# An antibody at the surface of a TlpA family protein disulfide reductase

Picture a surface with two neighbouring patches. On one, short strands and the turn between them offer exposed backbone among charged side chains. On the other, a helix runs into a loop of glycine, proline and leucine. This is the part of our target, a TlpA family protein disulfide reductase from Pseudomonadota, that an antibody Fv covers. The structures here are computed, so every effect on binding is a prediction rather than a measurement.

Here is the target: MFLCRRAAVAVFWCLSATASVTFAAEQALKPVGDEWVEEVSFSLDNLSGEKRALEDFAGKVLLVNFWATWCRPCVKELPSIEEVKARLGSDVFDVVAINVGEDSSQIEEFLSKRLGGPLALEVLLDENLVAAKSWKVRAVPTTYIVDKKGKIKFVATGEADFSHEDVVKTIQSLIVID

Here is the starting design: VH: QVQLQESGPGLVKPSETLSLTCTVSGFSLSRYPLHWVRQAPGKGLEWLGVITSRGKTYYNTPFTSRLTISVDTSKNQFSLKLSSVTAADTAVYYCARAKHYYFDHWGQGTLVTVSS VL: EIVLTQSPDFQSVTPKEKVTITCRASQSRVSYLHWYQQKPDQSPKLLIKHVTTLESGIPSRFSGSGSGTDFTLTINSLEAEDAATYYCQQQYYKISTFGQGTKLEIK

In silico complex, binder last:
Amino acid sequence: MFLCRRAAVAVFWCLSATASVTFAAEQALKPVGDEWVEEVSFSLDNLSGEKRALEDFAGKVLLVNFWATWCRPCVKELPSIEEVKARLGSDVFDVVAINVGEDSSQIEEFLSKRLGGPLALEVLLDENLVAAKSWKVRAVPTTYIVDKKGKIKFVATGEADFSHEDVVKTIQSLIVID
Amino acid sequence: QVQLQESGPGLVKPSETLSLTCTVSGFSLSRYPLHWVRQAPGKGLEWLGVITSRGKTYYNTPFTSRLTISVDTSKNQFSLKLSSVTAADTAVYYCARAKHYYFDHWGQGTLVTVSS
Amino acid sequence: EIVLTQSPDFQSVTPKEKVTITCRASQSRVSYLHWYQQKPDQSPKLLIKHVTTLESGIPSRFSGSGSGTDFTLTINSLEAEDAATYYCQQQYYKISTFGQGTKLEIK
């Protein structure tokens, strides 16, 4: 199997090796270290004007994605996040997309003009970067997987394919734990 | 235990202001968007507007110049004022709470008749 | 702005029949379509949320389906108490809209 990296390059750059979807796809989700013993939280409005808090998702594994409309890698990964929600979404798994630093009109305009309508994801507004700071988000995209007890278990920094089998299996392993 | 109940005058004269209050219990006003919906006799449901958990208001386009929605958290109430009413504003007025983009609880409705 | 168009506006129905009501959205998004029942002189009552999820306490003869722009409420074996007006509803961010309603009457 050949992995093409970003550059518009000759055949040699696109093609190497066999039969393997690569290490970059292998484990986009990295286990978090012991430094995450502190509680994290959010209390943010969604695009409907309803306040949503982390405790509203108790008992569910939660994918928490931090993104912005100006962030091209964020936008590129959104379809895979929608796909994993469509596959696994239920009374035991959910997804929130926390927008960093933008107001609802900026987001709504972007979604309407660039994506043709709303995301199939719940979008939360971190206009003042309170959640981003609390969750130690230094760059977007950053995605956390939160277990049923509200504890961060995995993180992905940078663009990822969340519909990849290895990612789905990792999420499913948290779903089956009581 | 979630309850919403509309109150206000049942009769309003043309050109005056229709004023209604919705009293709520069993939930925090600061967590949920709160909506007004009306229904003219024999007609369908017409969405009027919303006040969000942060107190911002959004109105259905035909009502933007006449409608004011406000909240008083100390009294567990939110209110509707519709100015310059005509006979076309005769309707049953409902308050409703939104959760997850649907209206999970409605008031019983109150009929307001605009007549001289 | 999303417009919801229901069909039919009115239907005369017989008990035990399967009844289908449709709702078409002017734009394609599915997550936020809901169905309400309203009996005479009563407030609307939530039947189905998020296209397919039956609200607690609603009989299993009611079901919802659909995707994209086309949505359906089905009553699999109509009962006399189901005579009512039915509304679809969606919310596009803060702005909510209703379909025009479908009135079911018993023959």
């Amino acid at each position: 199997m050949f992995l093409c990296r970003r550059a518009a390059v000759a055949v040699f750059w696109c093609l190497s090796a066999t039969a393997s979807v690569t290490f970059a796809a292998e484990q986009a989700l990295k286990p978090v270290g012991d430094e995450w013993v502190e509680e994290v939280s959010f209390s943010l409005d969604n695009l409907s004007g309803e306040k949503r808090a982390l405790e509203d998702f108790a008992g569910k594994v939660l994918l928490v994605n931090f993104w912005a409309t100006w962030c091209r890698p964020c936008v590129k990964e959104l379809p895979s996040i929608e796909e994993v929600k469509a596959r696994l979404g239920s009374d035991v798994f959910d997804v929130v997309a926390i927008n960093v630093g933008e107001d609802s009109s900026q987001i709504e305009e972007f979604l309407s003009k660039r994506l043709g309508g709303p995301l199939a994801l719940e979008v939360l507004l971190d206009e003042n970067l309170v959640a981003a700071k609390s969750w130690k988000v230094r760059a977007v995209p950053t995605t956390y997987i939160v277990d049923k007890k509200g504890k961060i278990k995995f993180v992905a920094t940078g663009e990822a394919d969340f519909s990849h089998e290895d990612v789905v299996k990792t999420i499913q392993s948290l779903i089956v734990i009581d | 235990q979630v309850q919403l109940q509309e109150s206000g005058p049942g009769l309003v004269k043309p050109s005056e202001t229709l004023s209604l209050t919705c009293t709520v219990s069993g939930f925090s006003l600061s967590r949920y968007p709160l909506h007004w919906v009306r229904q003219a006799p024999g007609k369908g449901l017409e969405w009027l507007g919303v006040i969000t958990s942060r107190g911002k208001t959004y109105y259905n386009t035909p009502f933007t110049s006449r409608l004011t929605i406000s909240v008083d958290t100390s009294k567990n109430q939110f209110s509707l004022k519709l100015s310059s009413v005509t006979a076309a504003d005769t309707a049953v007025y409902y308050c409703a709470r939104a959760k997850h983009y649907y209206f999970d609880h409605w008031g019983q409705g109150t009929l307001v008749t605009v007549s001289s | 702005e999303i417009v919801l168009t229901q069909s039919p506006d009115f239907q005369s129905v017989t008990p035990k029949e399967k009844v289908t009501i449709t709702c078409r959205a002017s734009q394609s998004r599915v997550s936020y379509l809901h169905w309400y029942q309203q009996k005479p002189d009563q407030s609307p009552k939530l039947l189905i949320k998020h296209v397919t999820t039956l609200e607690s306490g609603i009989p299993s003869r009611f079901s919802g389906s659909g995707s994209g722009t086309d949505f359906t409420l089905t009553i699999n074996s109509l009962e006399a108490e189901d005579a009512a007006t039915y509304y679809c509803q969606q919310q596009y961010y803060k702005i909510s809209t209703f379909g025009q309603g479908t009135k079911l009457e018993i023959k």

Numbering is sequential along each chain and follows no antibody scheme. A script chooses the edits, and we compare each mutant with the running best, initially the starting design.

## The light-chain loops and target Pro118

We begin with light-chain Arg29Lys, Tyr92Pro and Tyr93Gln, and this mutant comes out behind in the prediction. Lysine still rests against target Gly117 and Pro118, but lacks the arginine's hydrogen bonds to the backbone of target Leu115 and Pro118. Both tyrosines lie against that same Pro118, and their replacements largely let go. Light-chain Val30 picks up contact there, apparently too little to compensate.

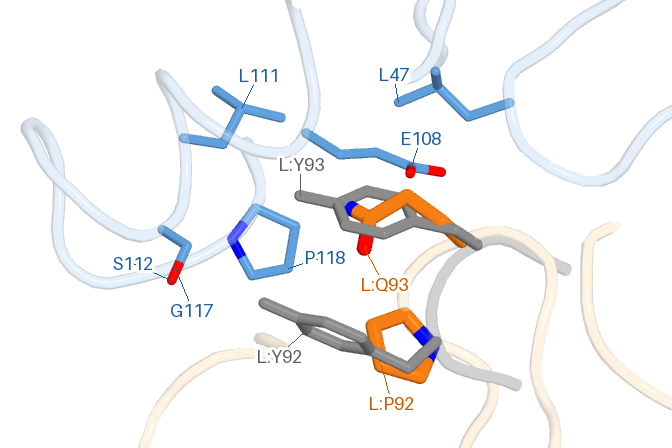
Light-chain Tyr93Gln and Tyr92Pro, with old side chains gray and new ones orange, beside target Leu47, Glu108 and Pro118 in blue. These views use one predicted model apiece and draw its polar contacts as dashes; only those that persist from model to model count as bonds in the text.

## The target's strands and the turn at Ser48

With heavy-chain Ser30Lys, Arg31Lys and Tyr101Phe, we expect a far weaker binder. In the running best, heavy-chain Arg31 pairs its backbone with target Lys51 and forms a salt bridge with target Asp56, while heavy-chain Tyr101 leans on target Ser48. The replaced serine only grazes the target. The mutant cannot be placed reliably, so we have no new contacts to explain the loss.

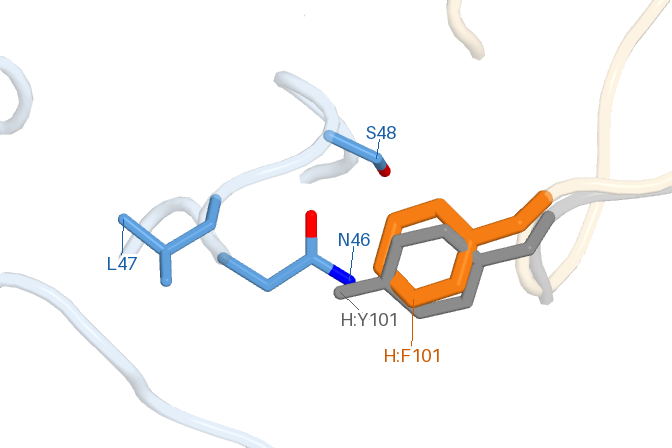
Heavy-chain Tyr101Phe, laid onto the earlier pose, near target Asn46, Leu47 and Ser48.

Heavy-chain Tyr32His with light-chain Tyr93Lys and Lys94Asn falls far behind in the prediction. The original heavy-chain tyrosine lies against target Glu50, and light-chain Tyr93 covers a partly hydrophobic patch. Light-chain Lys94 links the target's turn and helix, hydrogen bonding to the Leu47 backbone and Ser104 and pairing with Glu108. Asparagine is probably too short for that job, though the mutant gives no dependable pose in which to check.

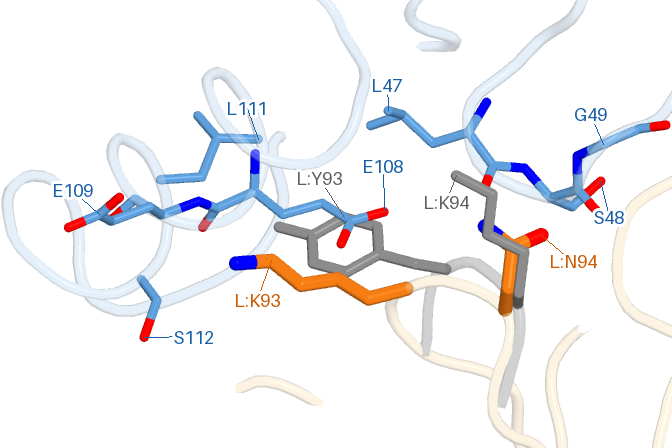
Light-chain Lys94Asn and Tyr93Lys, laid onto the earlier pose, near target Leu47, Ser48 and Glu108.

Now take heavy-chain Arg31Lys and Tyr101Asn with light-chain Lys94Phe. This mutant is expected to be a much weaker binder, and its placement is again uncertain. Phenylalanine has neither the charge nor the side-chain hydrogen bonds of light-chain Lys94. That may matter, but we cannot separate it from the heavy-chain edits.

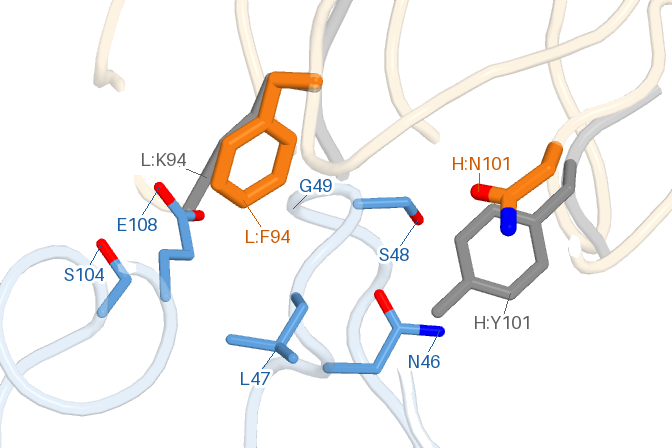
Light-chain Lys94Phe and heavy-chain Tyr101Asn, laid onto the earlier pose, near target Ser48, Ser104 and Glu108.

Combining heavy-chain Pro33Ala, Arg54Asp and His100Lys gives a mutant that comes out behind in the prediction. Alanine keeps the proline's contact with target Gly49 but loses Glu50. Aspartate trades salt bridges to target Asp45 and Glu127 for a negative charge beside Asp45. Lysine puts a positive charge near target Arg52, where histidine offers a hydrogen bond. Repulsion may contribute, but some light-chain packing also disappears.

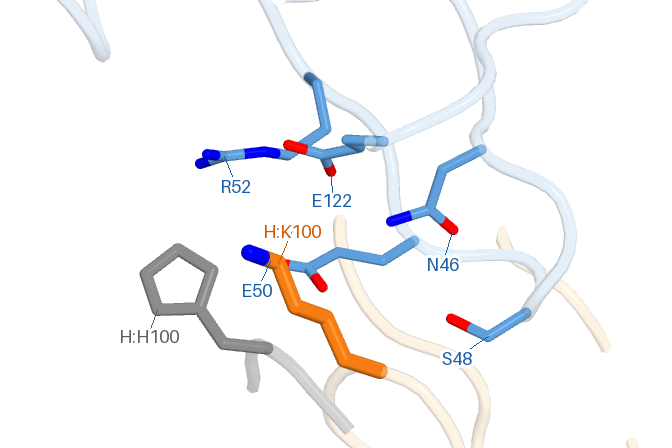
Heavy-chain His100Lys among target Ser48, Glu50 and Arg52.

Pair heavy-chain Tyr32Gln with light-chain Lys94Phe, and the expected result is a far weaker binder. The edits remove the ring that covers target Glu50 and the amine that reaches target Ser104 and Glu108. No trustworthy pose emerges, and either loss could be responsible.

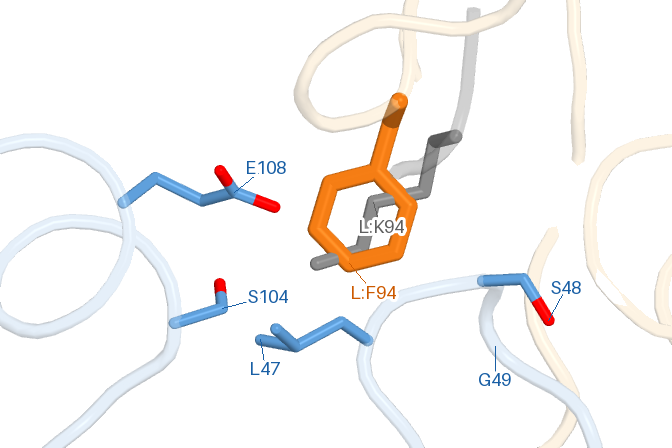
Light-chain Lys94Phe with target Leu47, Ser104 and Glu108.

## Between the target's helix and proline loop

Light-chain Ser31Tyr and Tyr93Gly together come out ahead in the prediction. The serine has no lasting contact, whereas the new tyrosine spreads across target Pro118, Leu119 and Ala120. Glycine gives up the old ring's packing against target Leu47, Glu108, Leu111 and Pro118. Plausibly, a broad aromatic face on the nonpolar loop outweighs that loss. Both edits enter the running best.

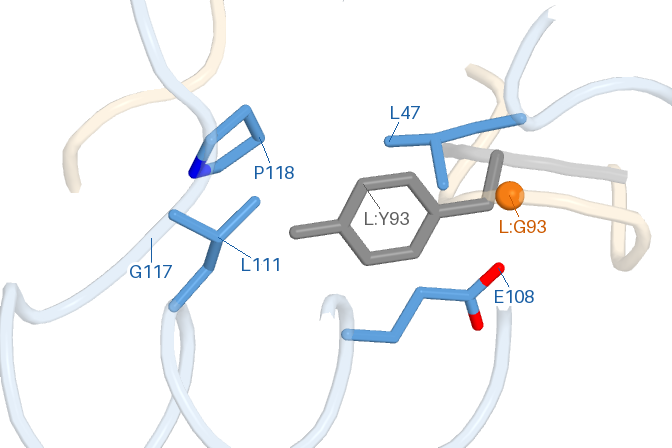
Light-chain Tyr93Gly beside target Leu47, Glu108, Leu111 and Pro118.

On that background, heavy-chain Arg54Lys with light-chain Tyr92Asn and Gly93Trp is expected to be a stronger binder. Tryptophan fills the space glycine leaves, touching target Leu47, Glu108, Leu111, Gly117 and Pro118. Asparagine only brushes target Pro118, and lysine keeps the salt bridge to target Asp45 but not Glu127. The added packing may help, though it is not tested alone. We carry all three edits forward.

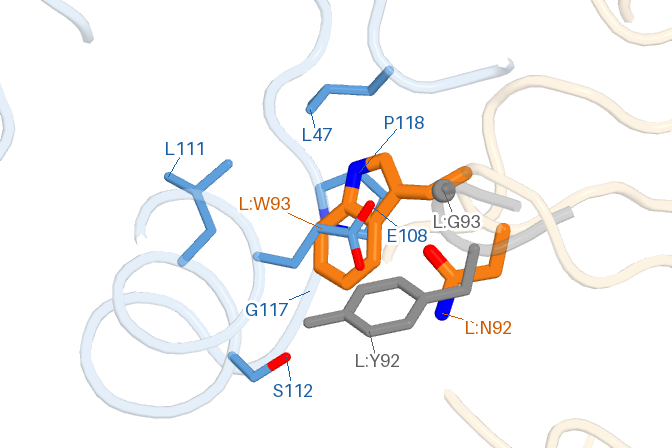
Light-chain Gly93Trp and Tyr92Asn beside target Leu47, Leu111, Gly117 and Pro118.

## Backbone contacts and the charged rim

Next come heavy-chain Arg31Asp and Ser53Asn with light-chain Gln91Ser, which land far behind in the prediction. Aspartate loses the arginine's links to target Lys51 and Asp56. Asparagine still bonds to target Gly49, but without the serine's backbone pairing or its bond to target Asp45. The light-chain edit removes only a faint contact. The antibody shifts, finding new partners while losing packing on target Gly49 and Glu50, which suggests that the original polar contacts help align it.

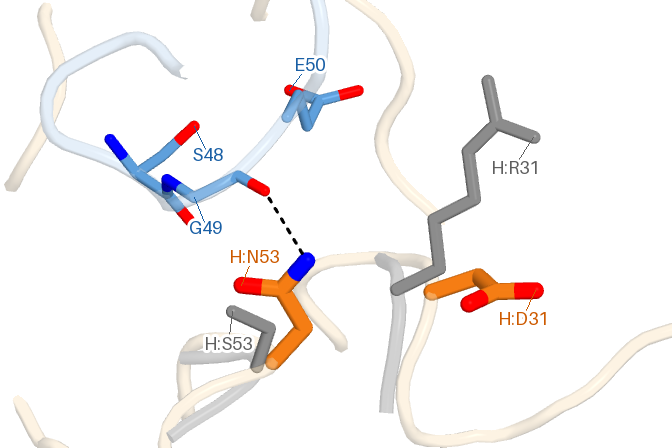
Heavy-chain Ser53Asn and Arg31Asp near target Ser48, Gly49 and Glu50, with the old binder laid onto the new pose.

The mutant with heavy-chain Arg31Lys and Tyr101Ala plus light-chain Arg29Lys comes out about level in the prediction. The heavy-chain lysine preserves the links to target Lys51 and Asp56, and the light-chain lysine keeps a bond to the backbone of target Leu115. Alanine nearly abandons target Ser48, but the backbone of light-chain Trp93 gains a bond there. So heavy-chain Arg31Lys, present in two earlier setbacks, is tolerable in this setting. The running best stays.

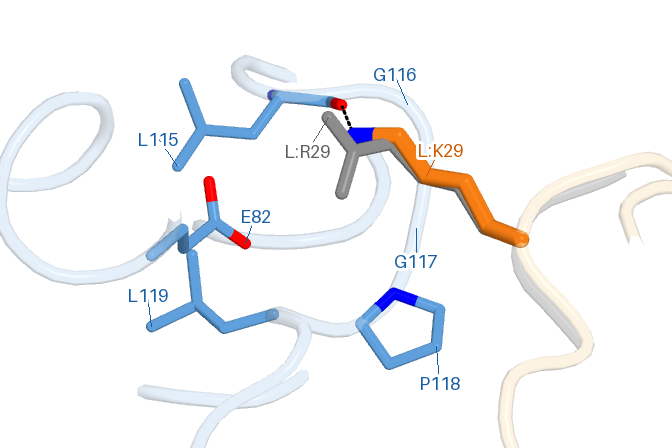
Light-chain Arg29Lys beside target Leu115, Gly116, Gly117 and Pro118.

## The CDR3 loops and their neighbours

Heavy-chain Ala98Leu with light-chain Asn92Arg and Trp93Gly moves ahead in the prediction. Arginine's long side chain restores packing on target Pro118, while leucine just reaches target Ser48. Yet the tryptophan's broad contact vanishes, as does the salt bridge from light-chain Lys94 to target Glu108. The contacts do not readily explain this gain. All three edits join the running best.

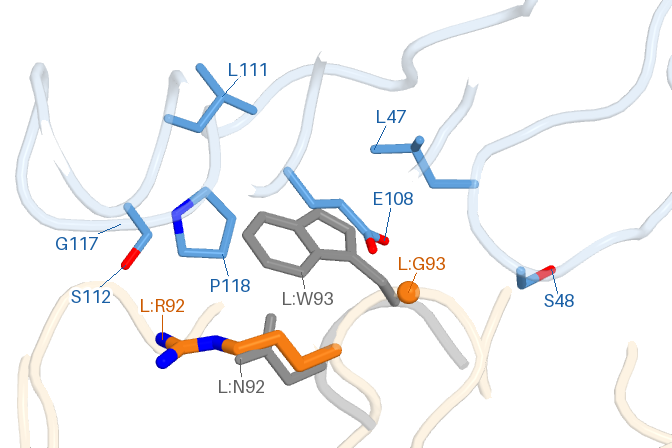
Light-chain Trp93Gly and Asn92Arg beside target Leu47, Glu108 and Pro118.

With heavy-chain Lys54Glu and light-chain Tyr31Thr and Gly93Phe, predicted binding is essentially unchanged. Glutamate brings negative charge near target Asp45 and Glu127, and threonine retains only target Ala120 from the tyrosine's footprint. Meanwhile, phenylalanine covers target Leu47, Glu108, Leu111 and Pro118, and light-chain Lys94 regains its salt bridge. Gains and losses may cancel, and we keep none of these edits.

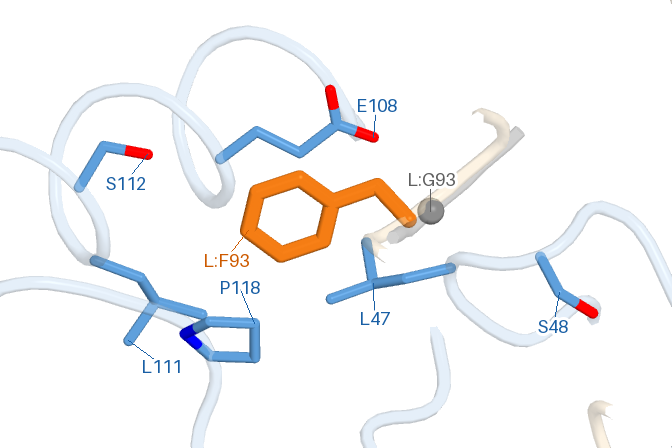
Light-chain Gly93Phe beside target Leu47, Glu108, Leu111 and Pro118.

Consider heavy-chain Pro33Lys and Tyr101Phe with light-chain Gly93Arg, a mutant expected to be a far weaker binder. It adopts a different pose. Lysine loses the proline's hold on target Gly49 and Glu50. Phenylalanine sits by target Leu111 and Pro118 instead of Asn46 and Ser48, and arginine pairs with target Glu82. Perhaps long, charged side chains fit poorly where compact ones sit in the original pose.

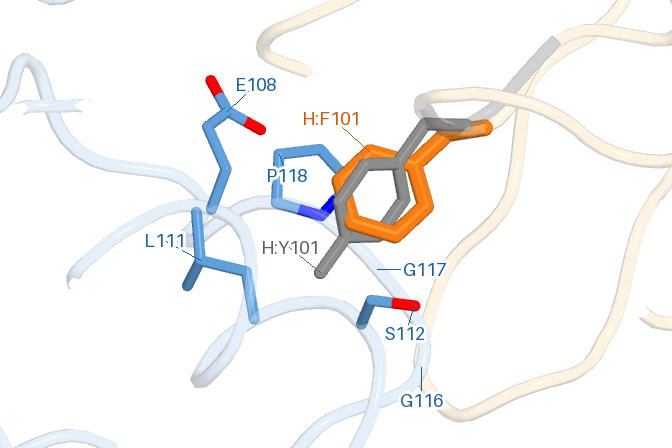
Heavy-chain Tyr101Phe near target Leu111, Ser112 and Pro118, with the old binder laid onto the new pose.

Heavy-chain Arg31Thr and Leu98Ile put the mutant far behind in the prediction. Threonine keeps the backbone bond to target Lys51 but cannot form the salt bridge to Asp56. Isoleucine, like leucine, only skims target Ser48. Nearby, heavy-chain Ser53 loses its bond to target Asp45 and its backbone pairing with Gly49. The missing charge is a plausible cause, though isoleucine's different branching could also disturb the loops.

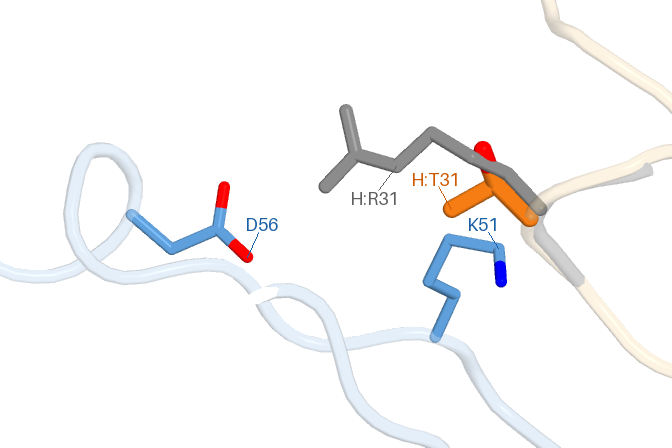
Heavy-chain Arg31Thr beside target Lys51 and Asp56.

## The whole interface

The overall best differs from the start by heavy-chain Arg54Lys and Ala98Leu and light-chain Ser31Tyr, Tyr92Arg and Tyr93Gly. It is expected to be a far stronger binder than the starting design, and its interface is modelled with confidence.

Here is its sequence: VH: QVQLQESGPGLVKPSETLSLTCTVSGFSLSRYPLHWVRQAPGKGLEWLGVITSKGKTYYNTPFTSRLTISVDTSKNQFSLKLSSVTAADTAVYYCARLKHYYFDHWGQGTLVTVSS VL: EIVLTQSPDFQSVTPKEKVTITCRASQSRVYYLHWYQQKPDQSPKLLIKHVTTLESGIPSRFSGSGSGTDFTLTINSLEAEDAATYYCQQQRGKISTFGQGTKLEIK

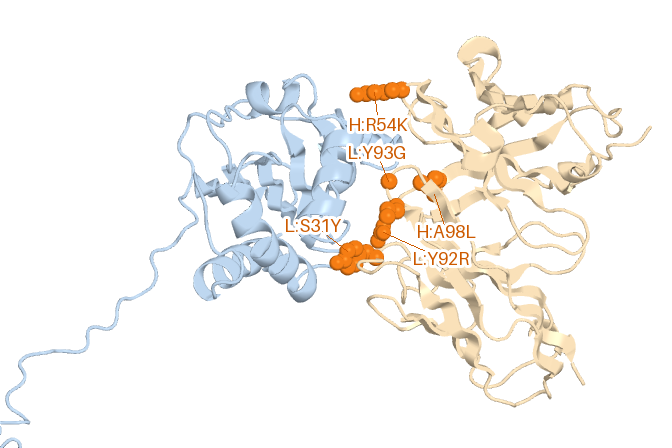
The final complex, with the target pale blue, the binder pale orange and side chains that differ from the start as orange spheres.

So what does this target want? Because the edits come in groups, our answers are inferences. Along the strands, the predictions favor a positive side chain at heavy-chain position 31, facing target Asp56. They also favor compact heavy-chain Pro33 and hydrogen-bonding Ser53 against target Gly49, with heavy-chain His100 bonding to target Glu50 and Arg52.

Across the turn and helix, they favor keeping light-chain Lys94, whose hydrogen bonds persist even when its salt bridge does not. On the loop around target Pro118, they favor broad or long side chains, as in light-chain Tyr31 and Arg92. Light-chain position 93 accepts glycine or an aromatic ring, and heavy-chain position 54 can manage without a salt bridge.

The predictions discourage combinations that remove the positive charge at heavy-chain position 31, replace heavy-chain Pro33 or light-chain Lys94, or put a positive side chain at light-chain position 93.